The target was a DUF3349 domain-containing protein from Mycobacteriaceae. Its site combined a strongly acidic helical surface, a patch of small nonpolar residues and a loop near the C terminus.

Target sequence: MTDHELAVELLTVVFPDGCRVIEGAMAAGEDVAAVIDLVEQAALKSIPLPQNLVDAVAEFADDPAALDPDDIAAIREDLATIAALSGPGRSPIVGPLCSRAVCD

Starting design, a 93-residue minibinder: PEEGLSEEERRRRRERAHHYYLELAIPEALEDIEFLKERASGEDRRRLEELERIYKALGEVLERHPELVEQIMEAHRVARKAVRMLRREIRRR

The predicted pose of the binder on its target:
């Protein structure tokens, strides 16, 4: 699965109505950044991901040539949150990344 | 198709990137930073205020100098990462 294909799959699950900021990033060629942001949003919103997407994100995080260590650690932390799904995301910092998605 | 097609494609990509960063990415980052500042104190708040200043400067530079969009893209990658890491630190509190 390419980075672009992964971003599209994640976008469909996390933002089924779309998100202009992430779609714009993908159109500008920033698929890696889009994947990172989408995984973060899934964790913040407590959105379960299909296991095939979890596996694909884990493989994405195993490519140190494409990601720096801080990004890898962030993705793995978010995957652990997604896998555990311990409850609703109370007081999480959710949503200003795509606050304009519905209006635009 | 002519040899200029690749150069035309590069020009269109720069125009889309210019629009994306100026109209979407930078404004969204500033909204994120303002939201996080309301939840931050001490060193975290100071770092967010610095990132806010950086993003405002990036917007001014990009607006006056659209030819610098690639440099703005790189600056945004660095600054966006800093915002993400601060968000995680604030969440952990």
């Amino acid at each position: 699965m390419t980075d672009h294909e992964l971003a599209v799959e994640l976008l469909t699950v996390v933002f089924p109505d779309g998100c202009r900021v992430i779609e714009g990033a993908m159109a500008a060629g920033e698929d890696v950044a889009a994947v990172i942001d989408l995984v973060e949003q899934a964790a913040l919103k407590s959105i379960p991901l299909p296991q095939n997407l979890v596996d694909a994100v884990a493989e994405f995080a195993d490519d140190p040539a494409a990601l720096d260590p801080d990004d890898i650690a962030a993705i793995r932390e978010d995957l652990a949150t997604i896998a555990a799904l311990s409850g609703p995301g109370r007081s999480p910092i959710v949503g200003p990344l795509c606050s304009r998605a519905v209006c635009d | 198709p002519e040899e200029g097609l690749s150069e035309e494609e590069r020009r269109r990509r720069r125009e889309r990137a210019h629009h994306y960063y100026l109209e979407l990415a930078i404004p969204e980052a500033l909204e994120d930073i303002e939201f996080l500042k309301e939840r931050a104190s001490g060193e975290d708040r100071r770092r967010l205020e610095e990132l806010e200043r950086i993003y405002k400067a990036l917007g001014e530079v990009l607006e006056r100098h659209p030819e610098l969009v690639e440099q703005i893209m790189e600056a945004h990658r660095v600054a966006r990462k800093a915002v993400r890491m601060l968000r995680r630190e604030i969440r952990r509190r």

Binding was never measured, and all structures and outcomes here were computed predictions.

The binder began with two helices against the target. On its helix 1, Y20 covered target V21, G24 and A25, while E28, E31, D32, F35 and R39 followed the target's C-terminal loop. On its helix 3, R77, K81, R84, R87, R88 and R92 formed salt bridges with the target's acidic side chains. Each mutant was made from the best design so far, called the working design, and compared with it. Swaps always refer to binder positions.

The mutant Y20D+E28A was predicted to bind worse and was dropped. On helix 1, Y20 had covered the nonpolar patch and hydrogen-bonded to the backbone of target V21, whereas the short, charged aspartate only grazed target G24 and A27. Alanine at position 28 still met target V21 but gave up L97 and C98, including a hydrogen bond to the C98 backbone. Binder Y21 also lost its hydrogen bond to target E30. Either swap could have caused the decline.

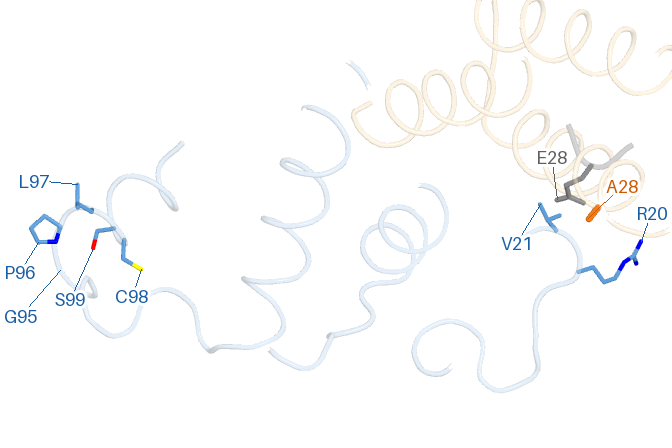
E28A near target V21, L97 and C98, with the old side chain in gray, the new one in orange and target residues in blue. Dashes in these pictures mark polar contacts in a single prediction; the discussion ignores those that don't recur across predictions.

R39V, on helix 1, was predicted to be harmless, but with no gain it was not kept. The long arginine had rested against target I93, and valine made no lasting contact. That loop contact therefore seemed dispensable.

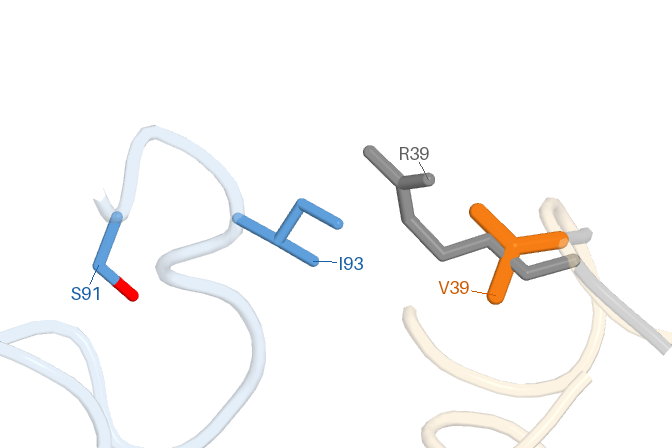
R39V beside target S91 and I93.

Swapping in L24I left predicted binding about the same, so leucine stayed. This helix 1 residue had leaned on target R20, and isoleucine, which branches closer to the backbone, reached V21 as well. Binder R80 and R84 also picked up contacts with target L97 and E40, respectively, yet the added packing brought no clear benefit.

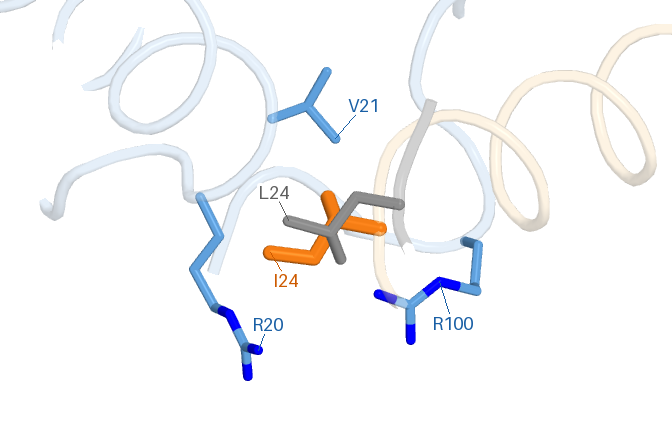
L24I with target R20, V21 and R100.

L36M+R77K was expected neither to help nor to hurt, and was set aside. Position 36 on helix 1 had no stable contact with either side chain. On helix 3, the shorter lysine kept the positive charge but lost the salt bridge to target E30, suggesting that this bridge could be spared.

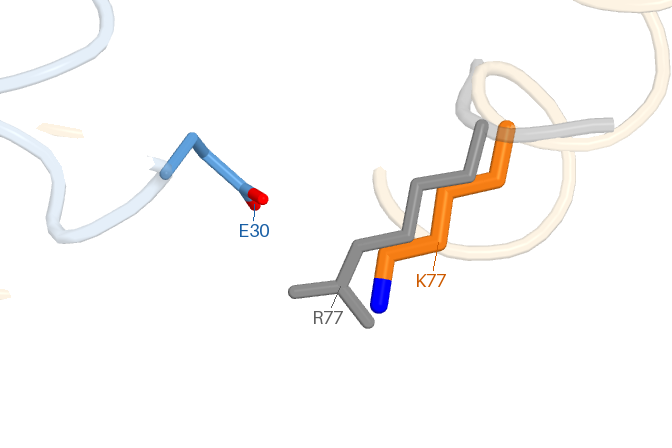
R77K opposite target E30.

With F35Y+R80F, the prediction was again level, and the working design stood. Tyrosine on helix 1 held on to target P96 but let go of I93, while phenylalanine on helix 3 merely brushed target D37, as arginine had. Salt bridges from binder E31 to target R100 and from binder R84 to target D71 disappeared without evident net cost.

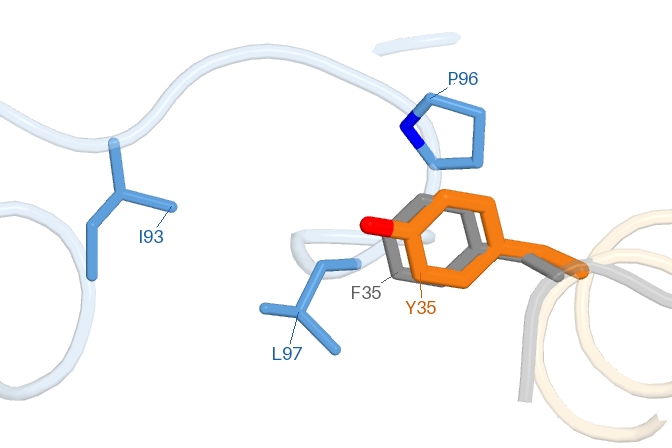
F35Y alongside target I93, P96 and L97.

D32A+R88N gave a predicted loss and was discarded. On helix 1, alanine could not reproduce the hydrogen bond from D32 to the backbone of target L97. On helix 3, R88 had bridged to target E40, E77 and D78 and lain against A74, but the short, neutral asparagine hardly reached E77. Binder R84 also lost its bridge to target D37. Removing a positive charge from this acidic cluster was a plausible cause, although the two swaps were not separated.

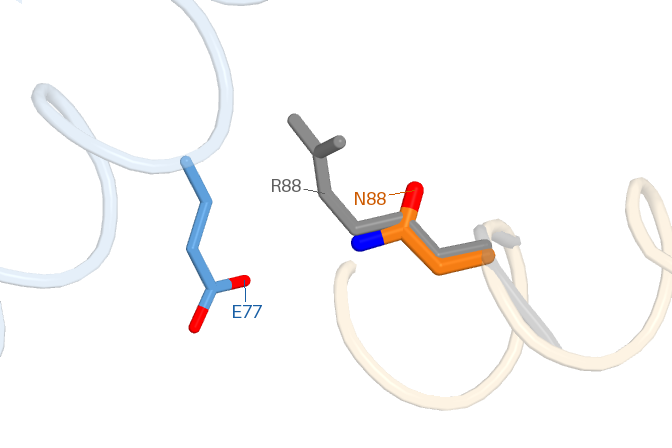
R88N near target E77, with the old binder laid onto the new pose.

R80H was predicted to be helpful and entered the working design. This helix 3 arginine had only skimmed target D37 and L97, and histidine likewise made slight contact with D37. Elsewhere, binder Y20 gained packing with target A28 and binder Y21 with target E30, while binder R84 lost its bridge to target D37. The benefit may thus have come indirectly, through the seating of helix 1.

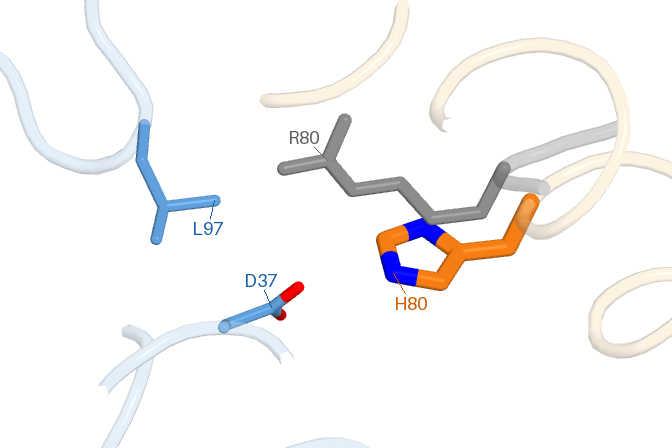
R80H with target D37 and L97.

Y20F+R84L was predicted to bind far worse and was rejected. Phenylalanine on helix 1 covered the same target residues as tyrosine, namely V21, G24, A25 and A28. On helix 3, however, leucine lost the arginine's salt bridge to target D71 and most of its contact with I36, and neighboring binder K81 came away from target D70. The contacts pointed to R84L as the likelier cause, since it put a nonpolar group among carboxylates, but it was not tested alone.

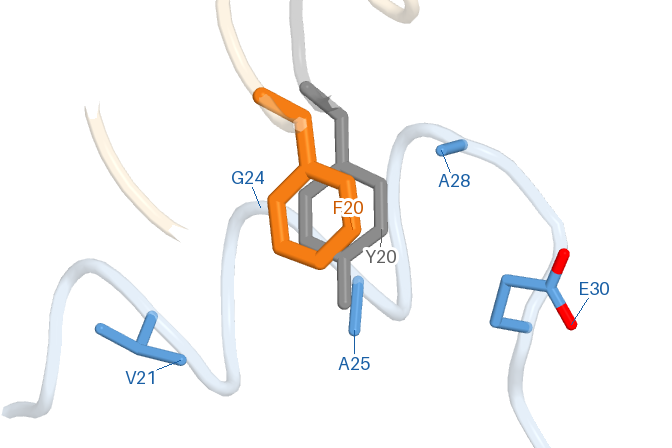
Y20F over target V21, G24, A25 and A28.

By the score, P1S+E15A was superior, and both swaps were carried forward. Neither the N-terminal residue nor position 15 on helix 1 engaged the target before or after. Alanine generally favors helices, but the contacts did not explain this gain.

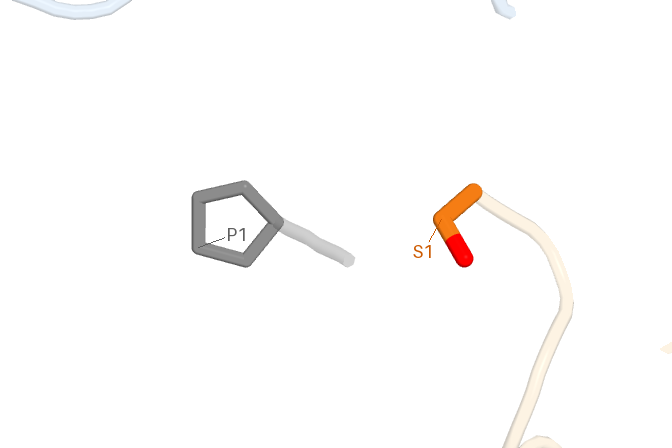
P1S, with the old binder laid onto the new pose and no target residue close enough to draw.

E31R+R93Q was expected to help, and the pair joined the working design. By then E31 on helix 1 had no regular partner, and arginine only lightly touched target P96 and V102. Position 93, at the binder's tail, stayed free of the target. Binder Y20 and L24 actually lost packing with target V21 and R20, respectively, so the interface offered no clear reason for the result.

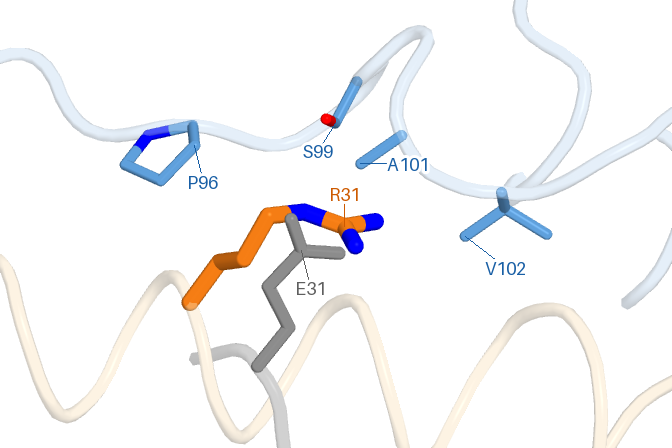
E31R near target P96, S99, A101 and V102.

The pair R31Q+D32Y produced a large predicted loss and was not kept. Both helix 1 positions had been only loosely in touch with the target loop. Glutamine retained a glancing contact with target V102, and tyrosine settled against target G95. A bulky ring may have suited this spot poorly, or the changed charges may have mattered, but the contacts did not account for so large an effect.

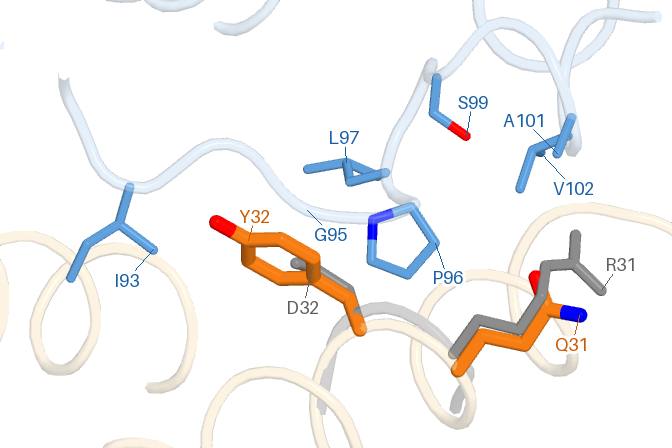
R31Q and D32Y beside target G95, P96, L97 and V102.

L24M+R92N was expected to hurt badly, so the working design stayed as it was. Methionine on helix 1 lay more firmly against target R20 than leucine had. At the end of helix 3, asparagine reduced the R92 salt bridge with target E77 to a faint contact. Losing that charge pair was the more obvious explanation, though a cost from methionine could not be excluded.

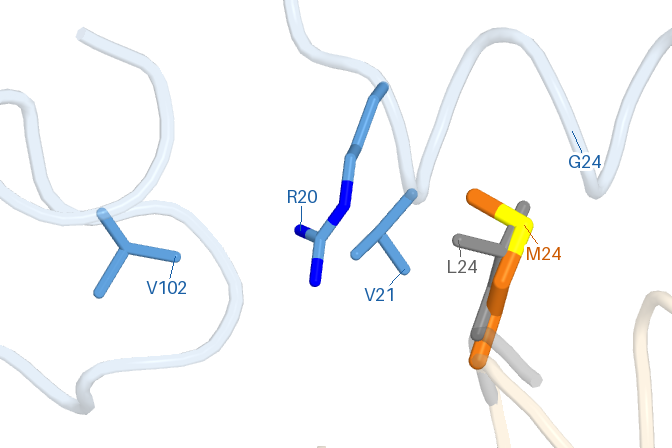
L24M with target R20, V21, G24 and V102.

E28L+R84K was predicted to be very harmful and was dropped. Leucine on helix 1 kept the contact with target V21 and added V102. Lysine on helix 3 paired with target D37, but lacked the arginine's packing against I36 and its bridge to D71. Together with the R84L mutant, this suggested that position 84 needed the reach and broad guanidinium group of arginine, beyond charge alone. In both cases a second swap clouded that inference.

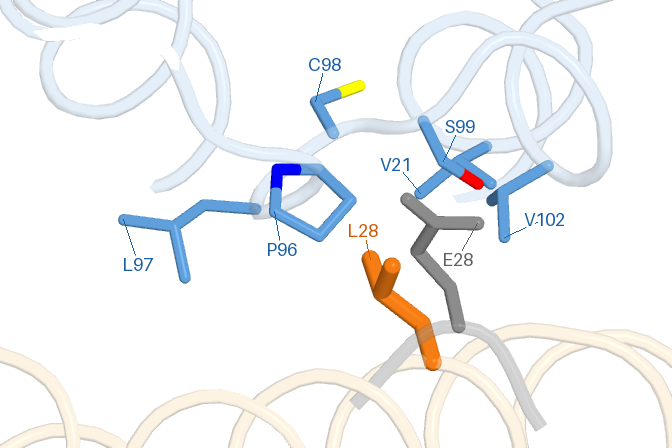
E28L among target V21, L97, C98 and V102.

For E28D+R31E, predicted binding hardly moved, and neither swap was adopted. The shorter aspartate still met target V21, while glutamate gave up the weak loop contacts of R31. Since reversing this helix 1 charge was tolerated, the earlier gain from E31R+R93Q could not safely be assigned to arginine.

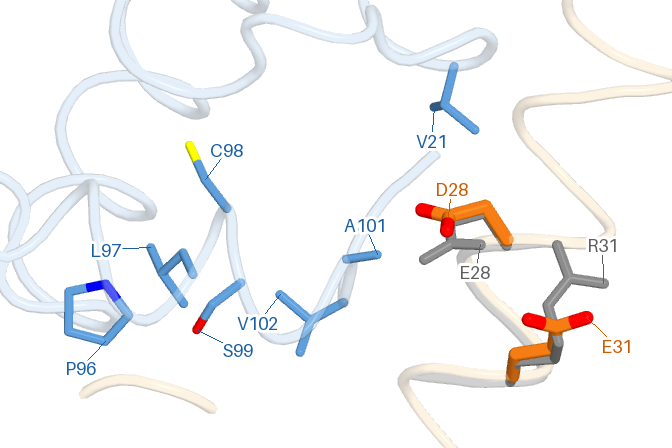
E28D and R31E near target V21, P96 and V102.

A29N+V78P was predicted to bind better and became the working design. Neither position, on helix 1 and helix 3 respectively, held a target contact before or after, but the pose shifted. Binder R16 reached target A27, binder F35 exchanged target G95 for S99, and binder R31 came near the like-charged target R100. Proline tends to bend or disrupt a helix and might have changed how the binder sat, although its role was not isolated.

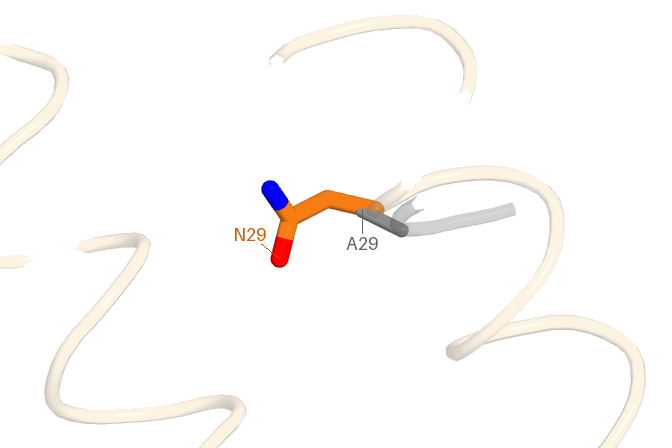
A29N, with no target residue near enough to be shown.

H19F+Y55F brought a predicted gain and was retained. The swaps made positions on helices 1 and 2 more hydrophobic, and neither position contacted the target in either form. Nearby, binder A17 and H18 came against target A28, and H18 hydrogen-bonded to target E30. Meanwhile binder R16 left target A27, and binder Y20 left target A25. Altered packing within the binder may have adjusted how helix 1 met the target.

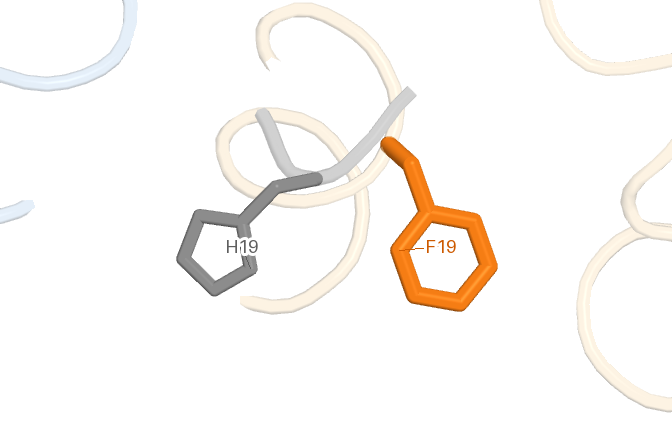
H19F, with no target residue within drawing distance.

R31W+M85Q was neutral by the score and was not carried forward. Tryptophan on helix 1 only brushed target S99, where arginine had by then no firm contact. On helix 3, glutamine lost the methionine's packing against target D70 and D71, and binder K81 lost packing with D71 too. These contacts apparently contributed little.

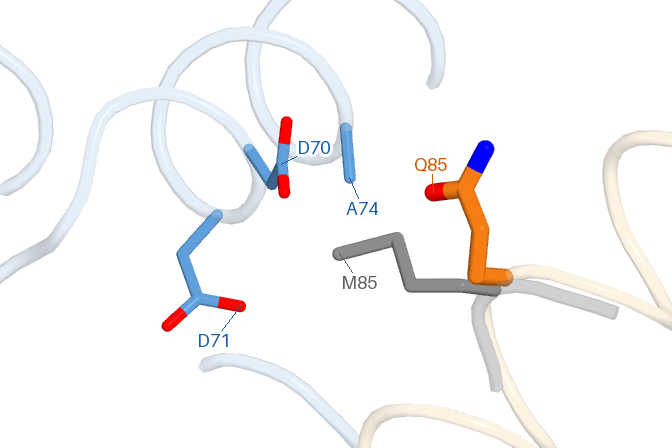
M85Q beside target D70, D71 and A74.

Y20Q+F35Q was predicted to be harmless but no improvement, leaving the working design unchanged. The two helix 1 rings had rested on target G24 and L97, respectively, and neither glutamine kept a contact. Binder Y21 now covered the patch first occupied by Y20, which may explain why the ring at position 20 could be spared in this pose.

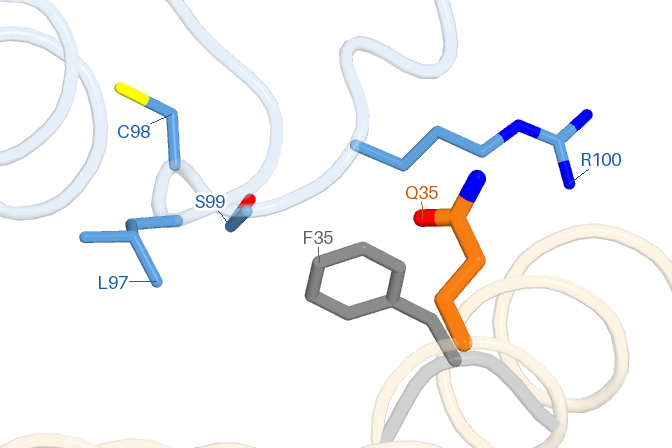
F35Q with target L97, C98, S99 and R100.

The best design overall carried P1S+E15A+H19F+A29N+E31R+Y55F+V78P+R80H+R93Q. It was predicted to bind far better than the starting design, and its interface was modelled with confidence.

Final sequence: SEEGLSEEERRRRRARAHFYYLELAIPENLRDIEFLKERASGEDRRRLEELERIFKALGEVLERHPELVEQIMEAHRPAHKAVRMLRREIRRQ

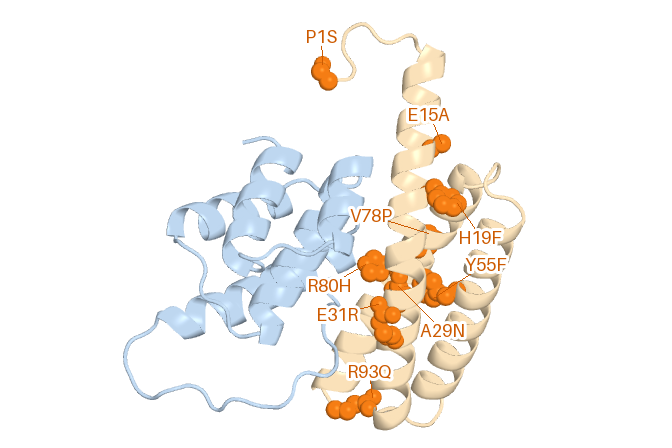
The whole final complex, with the target in pale blue, the binder in pale orange and side chains that differ from the start as orange spheres.

Against this target, the predictions favored a row of long, positive side chains on binder helix 3. R84 lay against target I36 and E40 and bridged to D37 and D71, R88 paired with target E77 and D78, and R92 also paired with E77. Every mutant that replaced one of these arginines was predicted to bind worse, though each carried a second swap. Binder K81 and R87 extended the network to target D68, D70, D71 and E40 but were never varied. Histidine at binder position 80, which ended up hydrogen-bonded to target D37, was the only swap predicted to help on its own.

On helix 1, the favored design laid aromatic Y21 and aliphatic L24 over the target surface from R20 to A25, with binder A17 and H18 against target A28 and H18 also bonded to E30. Binder positions 35, 39, 77 and 85 tolerated the swaps tried, and several gains came from positions outside the interface. The predictions argued against short or neutral replacements for the key arginines and against even lysine at position 84. They also advised caution with an acid over the nonpolar patch or a bulky ring at binder position 32.